Scientist: Our target is an NleG family protein, a type III secretion effector from Escherichia coli, and our binder is a nanobody.

Target sequence: MSGAVHEALQCPITLAIPQRGVFLRNAEGSRVCSLYDEMALSRIINDGMHHPLSREPITLSMLVAREQCEFDCSIGHFTVRSDCYSV

Starting nanobody: EVQLVESGGGLVQAGGSLRLSCAASGFGFILYTMDWYRQAPGKQRVVVASIGRGGSTKYSNSVKGRFTISRDNAKNTVYLQMNSLKPEDTAVYYCAAINEYYVGPSPLEYWGQGTQVTVSS

Co-folded model of the target and the binder:
């Protein structure tokens, strides 16, 4: 696992790589996404708290299925259905 | 520890109603699709109802119009309201949780132990 990928796998809430993770867009409509610890994210959503990165309300439309989120080596972040070879 | 605990089963006469509950713990419930399955004696386990994270529902043809699945995300609980019960609804009913969004080595699905529903004629 490259150092860039390892850093990108860290949950923004817990600051650790989650054992059970879920991808969430960094903001409404963003192609860039981050991996969150499942329990931490579910708590934020249940409590009605705002998105940790964008500070906007979290909607279920921000969730990204695991097969739709890929690491983009050109920017060093995960993105929605974008691959490193995109032309 | 992940747990799914079904309750509410029992013996009921045809035409009657039962409400099943499935209490969940140990995982991020709001992020999961929740299903009810049933297994009649000598038959394969089949899905009867499904409810997605956003509340969308799907039913098997054999239960449409009679069964209603719902969820309470604050209580980590999924329900199956079963009305107009028939002897052919007799089965063990299982709760299942599926997270197609998770990333990691764990299984995609969790299962309860089941609750017996018996419908007498």
């Amino acid at each position: 696992m490259s150092g860039a990928v390892h850093e990108a796998l860290q949950c923004p809430i817990t600051l650790a790589i989650p054992q059970r993770g879920v991808f969430l867009r960094n903001a409404e409509g963003s192609r860039v996404c981050s991996l969150y610890d499942e329990m931490a994210l579910s708590r934020i959503i249940n409590d009605g708290m705002h998105h940790p990165l964008s500070r906007e309300p979290i909607t279920l439309s921000m969730l990204v299925a695991r097969e739709q989120c890929e690491f983009d080596c050109s920017i060093g972040h995960f993105t929605v259905r974008s691959d490193c070879y995109s032309v | 520890e992940v747990q799914l605990v079904e309750s509410g089963g029992g013996l009921v006469q045809a035409g009657g109603s039962l409400r099943l509950s499935c209490a969940a713990s140990g995982f991020g419930f709001i992020l999961y699709t929740m299903d009810w399955y049933r297994q009649a004696p000598g038959k394969q386990r089949v899905v009867v109802a499904s409810i997605g994270r956003g509340g969308s529902t799907k039913y098997s043809n054999s239960v449409k119009g009679r069964f209603t699945i719902s969820r309470d995300n604050a209580k980590n609980t999924v329900y199956l309201q079963m009305n107009s019960l028939k002897p052919e609804d007799t089965a063990v009913y299982y709760c299942a949780a599926i997270n197609e969004y998770y990333v990691g080595p764990s299984p995609l699905e969790y299962w309860g132990q089941g609750t017996q529903v018996t419908v007498s004629s």

Where is the site?

Colleague: It spans the target's helical residues Glu38, Ser42, Ile45, Leu60 and Arg66, a strand from Gly21 to Phe23, and loop residues including Arg20 and Leu63. Numbering is sequential along each chain, without an antibody scheme. The structures are modelled, so every binding effect is a prediction rather than a measurement. Each variant is made from the baseline, the best design so far, and compared with it.

Scientist: The binder's Gly28 hydrogen-bonds through its backbone to target Glu38, while its Leu108 has no steady contact. What is the verdict on G28N with L108Y: tighter, looser or the same?

Colleague: Looser, by prediction. No reliable pose emerges, so the contacts can't tell us which swap is responsible.

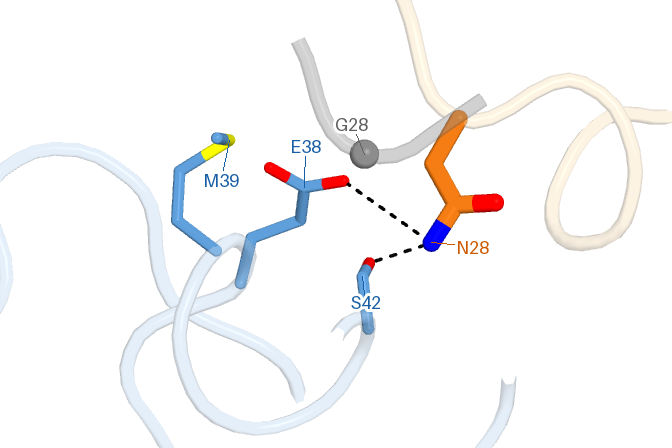
G28N near target Glu38, Met39 and Ser42, with the old residue gray, the new one orange and the target's residues blue. Throughout, dashed lines are the polar contacts of just the one model drawn; the discussion ignores those that don't recur across predictions.

Scientist: Binder Leu31 rests against target Glu38, Ser42 and Leu63, and Tyr101 against Leu63, Val64 and Ala65. Binder Val103 pairs backbones with target Gly21 and touches Phe23, Leu35 and Arg66. Which way do L31M, Y101R and V103K shift affinity?

Colleague: Predicted affinity drops sharply. The placement is uncertain, but two new positive charges probably suit this largely nonpolar patch beside target Arg66 poorly.

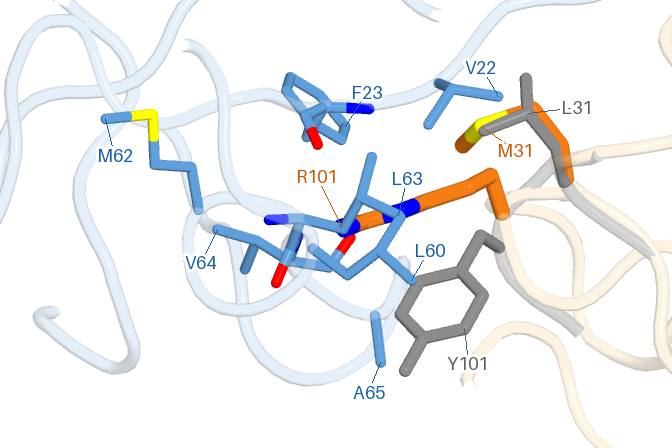
L31M and Y101R laid onto the baseline pose, near target Val22, Leu63 and Ala65.

Scientist: Binder Phe27 grazes target Glu38 and Met39, while Gly28 and Asn99 hydrogen-bond to that glutamate. Is the binder improved by F27E, G28H and N99Y?

Colleague: It appears not; modelled binding is far worse, with no dependable pose. Added bulk and a nearby negative charge may disrupt the bonds around target Glu38.

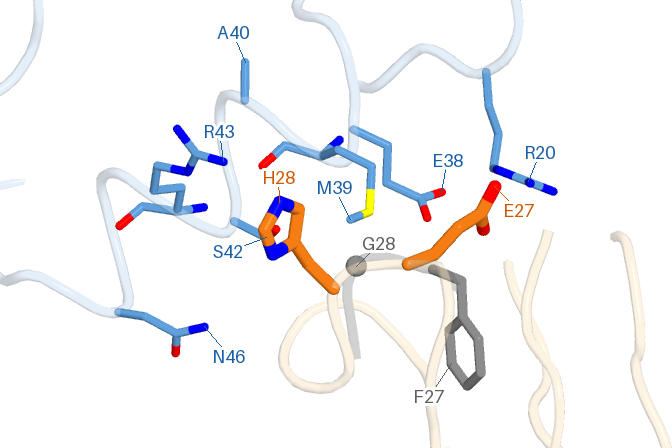
G28H and F27E laid onto the baseline pose, near target Glu38, Met39 and Ser42.

Scientist: Binder Ile30 lies against target Ser42 and Ile45, Asn99 bonds to Glu38, and Tyr101 covers the Leu63 loop. Do I30H, N99H and Y101E sacrifice binding strength?

Colleague: Yes, predicted strength falls. The geometry is unresolved, though making two packing residues more polar could be costly.

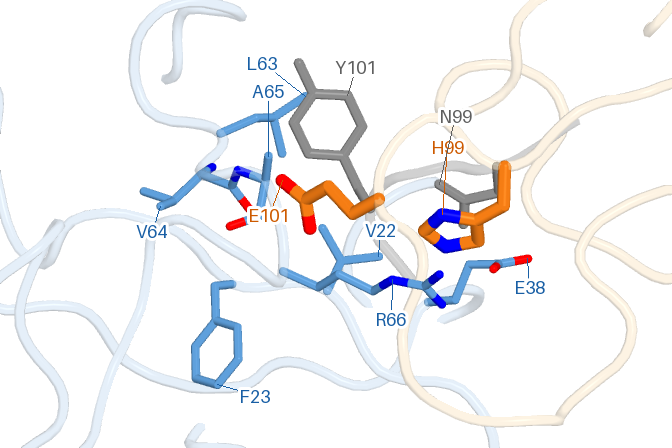
Y101E and N99H laid onto the baseline pose, near target Glu38, Leu63 and Ala65.

Scientist: Binder Val103 sits by the target's Gly21 strand, and binder Tyr110 leans on and hydrogen-bonds to target Arg20. What do V103T and Y110W do to affinity?

Colleague: They leave computed affinity about level, so the baseline stays. Threonine bonds to the target's Gly21 backbone and touches Leu35, while tryptophan only brushes Arg20. A new backbone bond from binder Gly26 to that arginine may compensate.

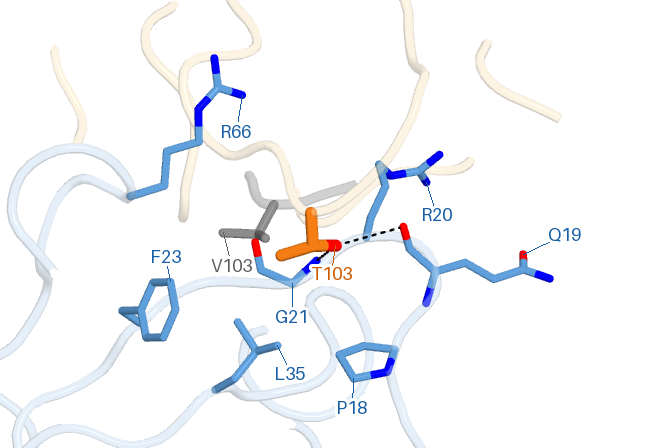
V103T with target Gly21, Phe23 and Leu35.

Scientist: Binder Glu100 skims target Arg66 and Glu67, Tyr101 covers the Leu63 loop, and Leu108 lacks a steady partner. Are E100V, Y101L and L108Y together tighter, looser or the same?

Colleague: Looser in the model. With no trustworthy pose, the three effects can't be separated.

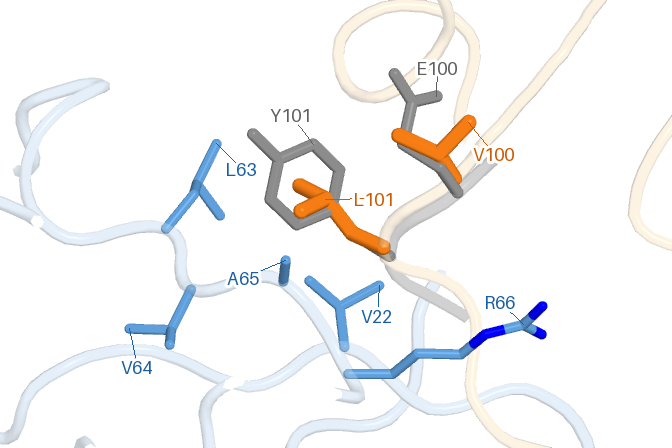
Y101L and E100V beside target Val22, Leu63 and Arg66.

Scientist: Binder Tyr32 touches and hydrogen-bonds to target Glu38, Ser56 has no lasting contact, and Val103 meets the Gly21 strand. Where do Y32N, S56N and V103A move affinity?

Colleague: In neither direction; it is expected to stay about the same. Asparagine keeps the Glu38 bond, and alanine keeps the Gly21 bond and Phe23 contact, suggesting valine's bulk is dispensable. Binder Gly26 and Gly104 gain backbone bonds to target Arg20 and Arg66 respectively, and Leu108 replaces Tyr110 against Arg20.

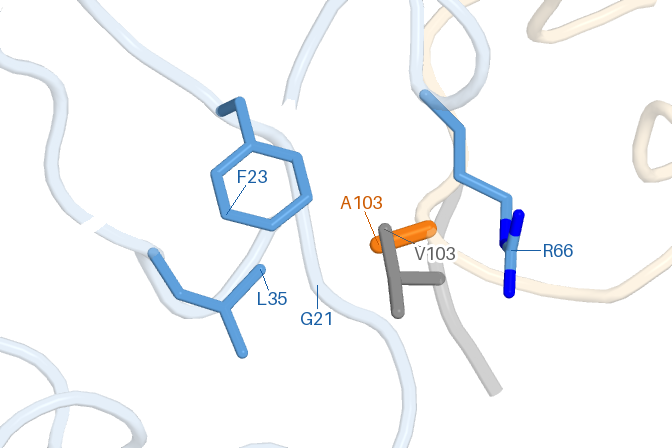
V103A with target Gly21, Phe23, Leu35 and Arg66.

Scientist: Binder Gly26 just reaches target Met39, while Asn99 bonds to Glu38 and Val103 to Gly21. Do G26N, N99Y and V103S improve the binder?

Colleague: Apparently not; predicted binding worsens. The pose is unsettled, but tyrosine may be too large for asparagine's place beside target Glu38.

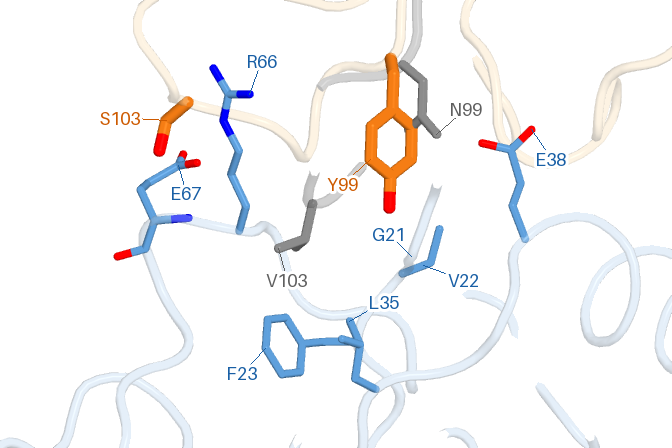
V103S and N99Y laid onto the baseline pose, near target Gly21, Phe23 and Glu38.

Scientist: Binder Ile30 contacts target Ser42 and Ile45, and Tyr102 lies along target Arg20. Do I30R and Y102F cost binding strength?

Colleague: Yes, modelled strength declines, and no clear placement emerges. Arginine might sit poorly against the target's nonpolar Ile45, though neither swap is isolated.

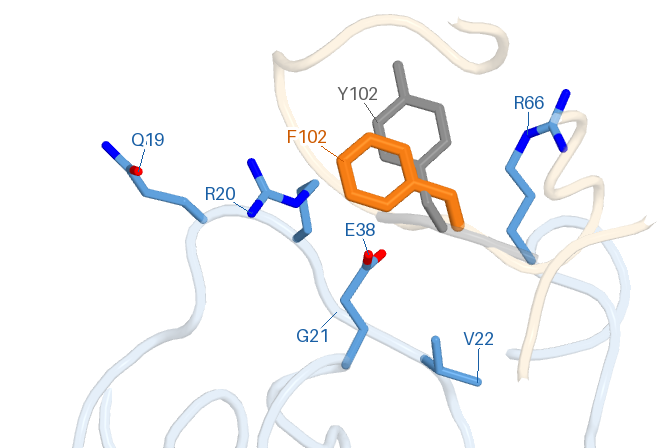
Y102F near target Arg20, Gly21 and Glu38.

Scientist: Binder Asn99 holds target Glu38, Tyr102 meets Arg20, and Val103 pairs with Gly21. What do N99S, Y102S and V103A do to affinity?

Colleague: They leave it roughly unchanged, by prediction. Binder Ser99 has no steady contact and Ser102 only faint ones. Ala103 retains target Gly21, Phe23 and Arg66, and Ile30 gains target Asn46, which may offset the losses.

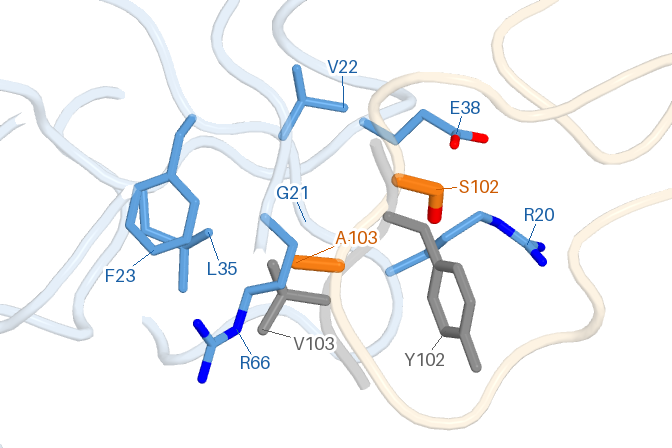
V103A and Y102S with target Arg20, Gly21 and Phe23.

Scientist: Binder Gly26 and Gly104 lightly touch target Met39 and Gln19 respectively. Your verdict on G26N with G104K?

Colleague: Looser binding is predicted, without a reliable pose. Glycine allows backbone shapes that other residues resist, so either loop might be strained.

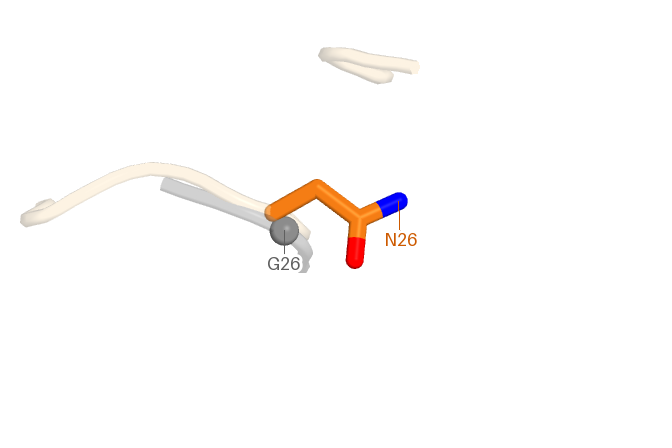
G26N, with no target residue close enough to draw.

Scientist: Binder Gly104 grazes target Gln19, and Leu108 has no stable partner. Which way does affinity go with G104R and L108Y?

Colleague: Downward in the model, with the contacts uncertain. A positive charge near target Arg66 could be unfavorable, but L108Y also recurs in losing variants.

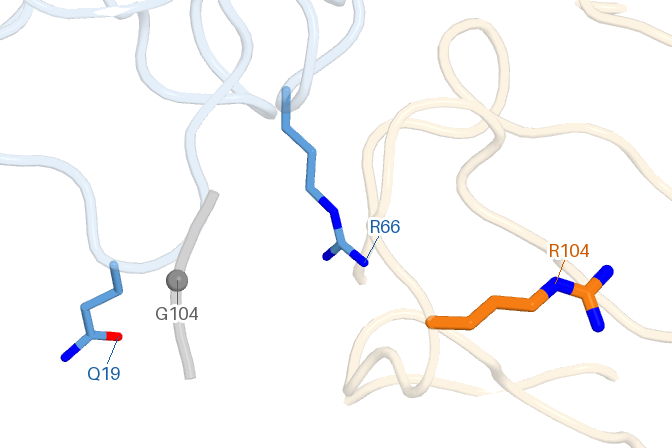
G104R laid onto the baseline pose, near target Gln19 and Arg66.

Scientist: Binder Ile30 sits on target Ser42 and Ile45, and Asn99 bonds to Glu38. Are I30Y and N99Y an improvement?

Colleague: It seems not; computed binding is much worse. No dependable pose shows why, but two large rings could crowd the target's helix.

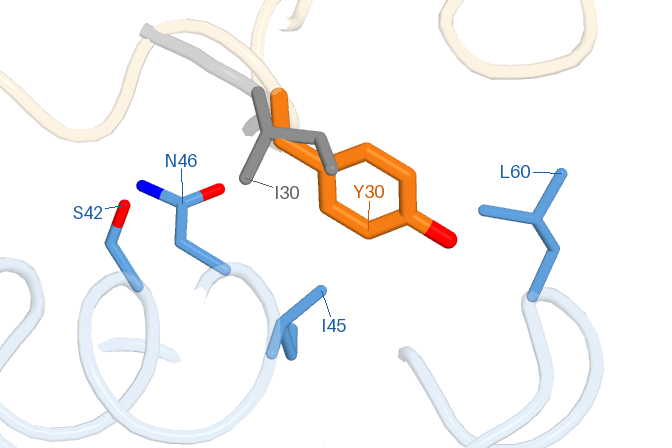
I30Y beside target Ser42, Ile45, Asn46 and Leu60.

Scientist: Binder Gly54 brushes target Leu60, and Tyr101 covers target Leu63 through Ala65. Do G54A and Y101R sacrifice strength?

Colleague: Yes, a loss is predicted, and the placement is unclear. As with glutamate earlier, a charge at binder position 101 probably mismatches that nonpolar surface.

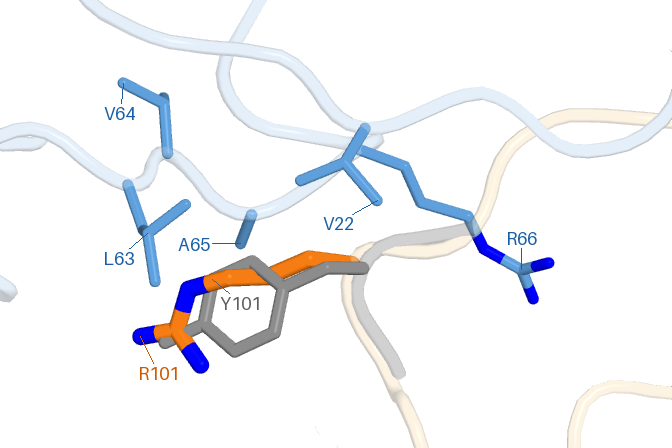
Y101R with target Leu63, Val64, Ala65 and Arg66.

Scientist: Binder Leu31 touches target Glu38, Ser42 and Leu63, Tyr32 bonds to Glu38, and Glu100 skims Arg66 and Glu67. What do L31F, Y32W and E100D do to affinity?

Colleague: They reduce predicted affinity, so the starting design remains the baseline. The pose is uncertain, though larger rings may not fit around target Glu38.

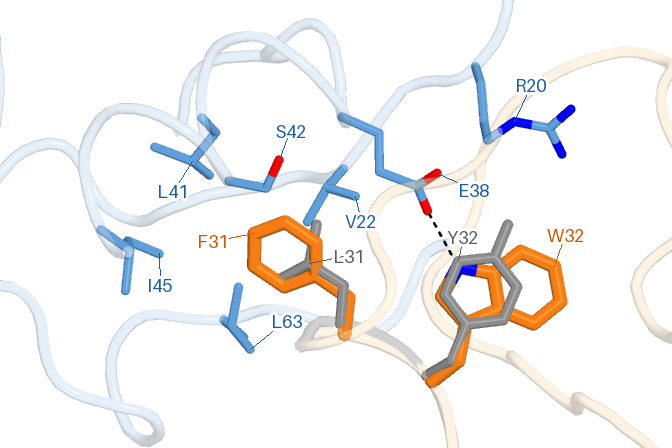
L31F and Y32W near target Glu38, Ser42 and Leu63.

Scientist: Binder Tyr101 lies over target Leu63, Val64 and Ala65, and Tyr102 against Arg20. With Y101L and Y102F, is binding tighter, looser or the same?

Colleague: Far tighter, by prediction, and this becomes the baseline. Leucine touches target Val22, Leu63 and Ala65, while phenylalanine keeps Arg20. Binder Val103 also reaches target Val22, Gly26 gains a backbone bond to Arg20, and Leu108 takes over from Tyr110 against that arginine.

Leucine plausibly fits the nonpolar patch better than a long ring with a polar tip. Still, each swap appeared earlier in a losing combination, so context matters and neither earns sole credit.

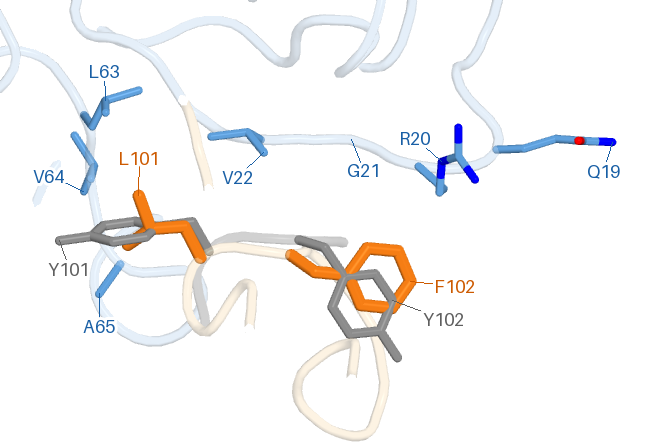
Y101L and Y102F with target Arg20, Val22, Leu63 and Ala65.

Scientist: Binder Arg53 now only grazes target Leu60 and Leu63, and Phe102 meets Arg20. Binder Val103 contacts target Gly21 through Phe23, Leu35 and Arg66. Which way do R53I, F102Y and V103A shift affinity?

Colleague: Upward in the model, and all three carry forward. Isoleucine settles against target Leu60, tyrosine keeps Arg20, and alanine retains the Gly21 backbone bond while touching Phe23 and Arg66. A nonpolar partner for Leu60 may help, although that swap isn't isolated. Tyrosine's return suggests phenylalanine isn't essential.

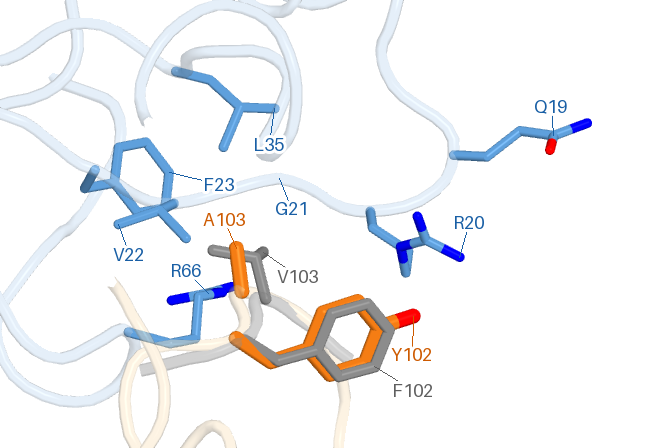
V103A and F102Y near target Arg20, Gly21, Phe23 and Arg66.

Scientist: Binder Gly26 bonds to target Arg20, Phe27 brushes Arg20, Glu38 and Met39, and Ile30 rests on Ser42 and Ile45. Is the binder improved by G26V, F27V and I30T?

Colleague: It appears not; predicted binding worsens greatly, with no reliable pose. The valines might reshape the CDR1 loop, and threonine offers target Ile45 less nonpolar surface.

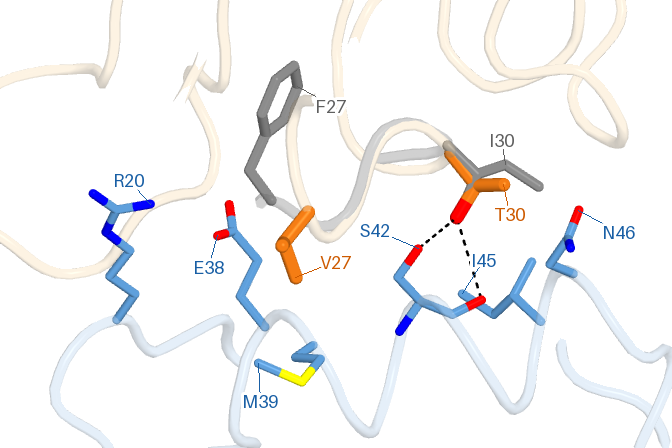
I30T and F27V beside target Glu38, Ser42 and Ile45.

Scientist: Binder Gly26 has that backbone bond to target Arg20, and Gly54 just reaches target Leu60. Do G26S and G54V give up binding strength?

Colleague: Yes, computed strength drops. Serine keeps the bond and valine rests on Leu60, but binder Ile30 loses target Ile45, and binder Leu31 loses target Leu41. The added contact may come at the expense of packing along the helix.

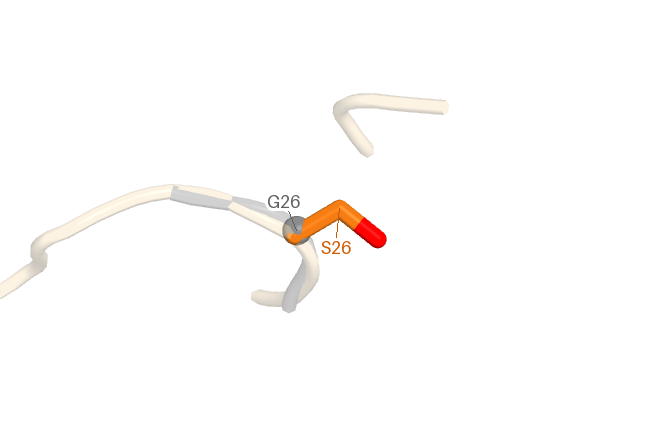
G26S, with no target residue near enough to show.

Scientist: Which design is best overall?

Colleague: The one carrying R53I, Y101L and V103A, with Tyr102 restored. It is predicted to bind far better than the start, with moderate confidence in its interface.

Final nanobody: EVQLVESGGGLVQAGGSLRLSCAASGFGFILYTMDWYRQAPGKQRVVVASIGIGGSTKYSNSVKGRFTISRDNAKNTVYLQMNSLKPEDTAVYYCAAINELYAGPSPLEYWGQGTQVTVSS

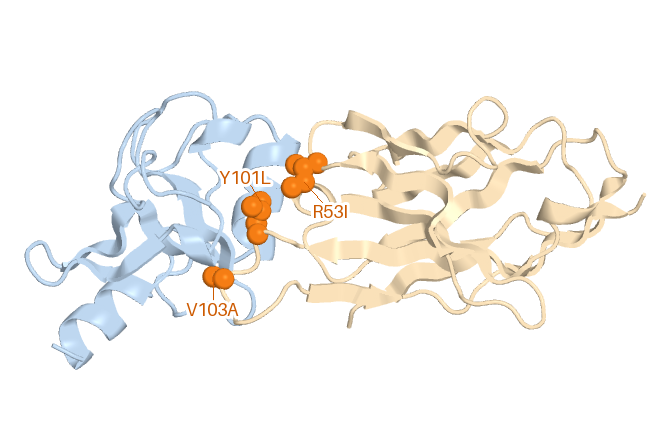
The final complex, with the target pale blue, the binder pale orange and side chains that differ from the start as orange spheres.

Scientist: What does this target want from a binder?

Colleague: The predictions favor aliphatic side chains on its nonpolar patches: binder Ile30 on target Ile45, Leu31 on Leu41 and Leu63, Ile53 on Leu60, and Leu101 on Val22, Leu63 and Ala65. They favor hydrogen bonds to target Glu38 from binder Tyr32, Asn99 and the Gly28 backbone. Target Arg20 takes an aromatic ring at binder position 102, supported by Leu108 and the Gly26 backbone. At binder position 103, alanine is enough to pair backbones with target Gly21.

They disfavor charges at binder positions 101, 103 and 104, rings at 99, tyrosine at 108, and replacing Ile30 or the glycines at 26, 28 and 54. Those swaps all came in combinations, so each warning is an inference.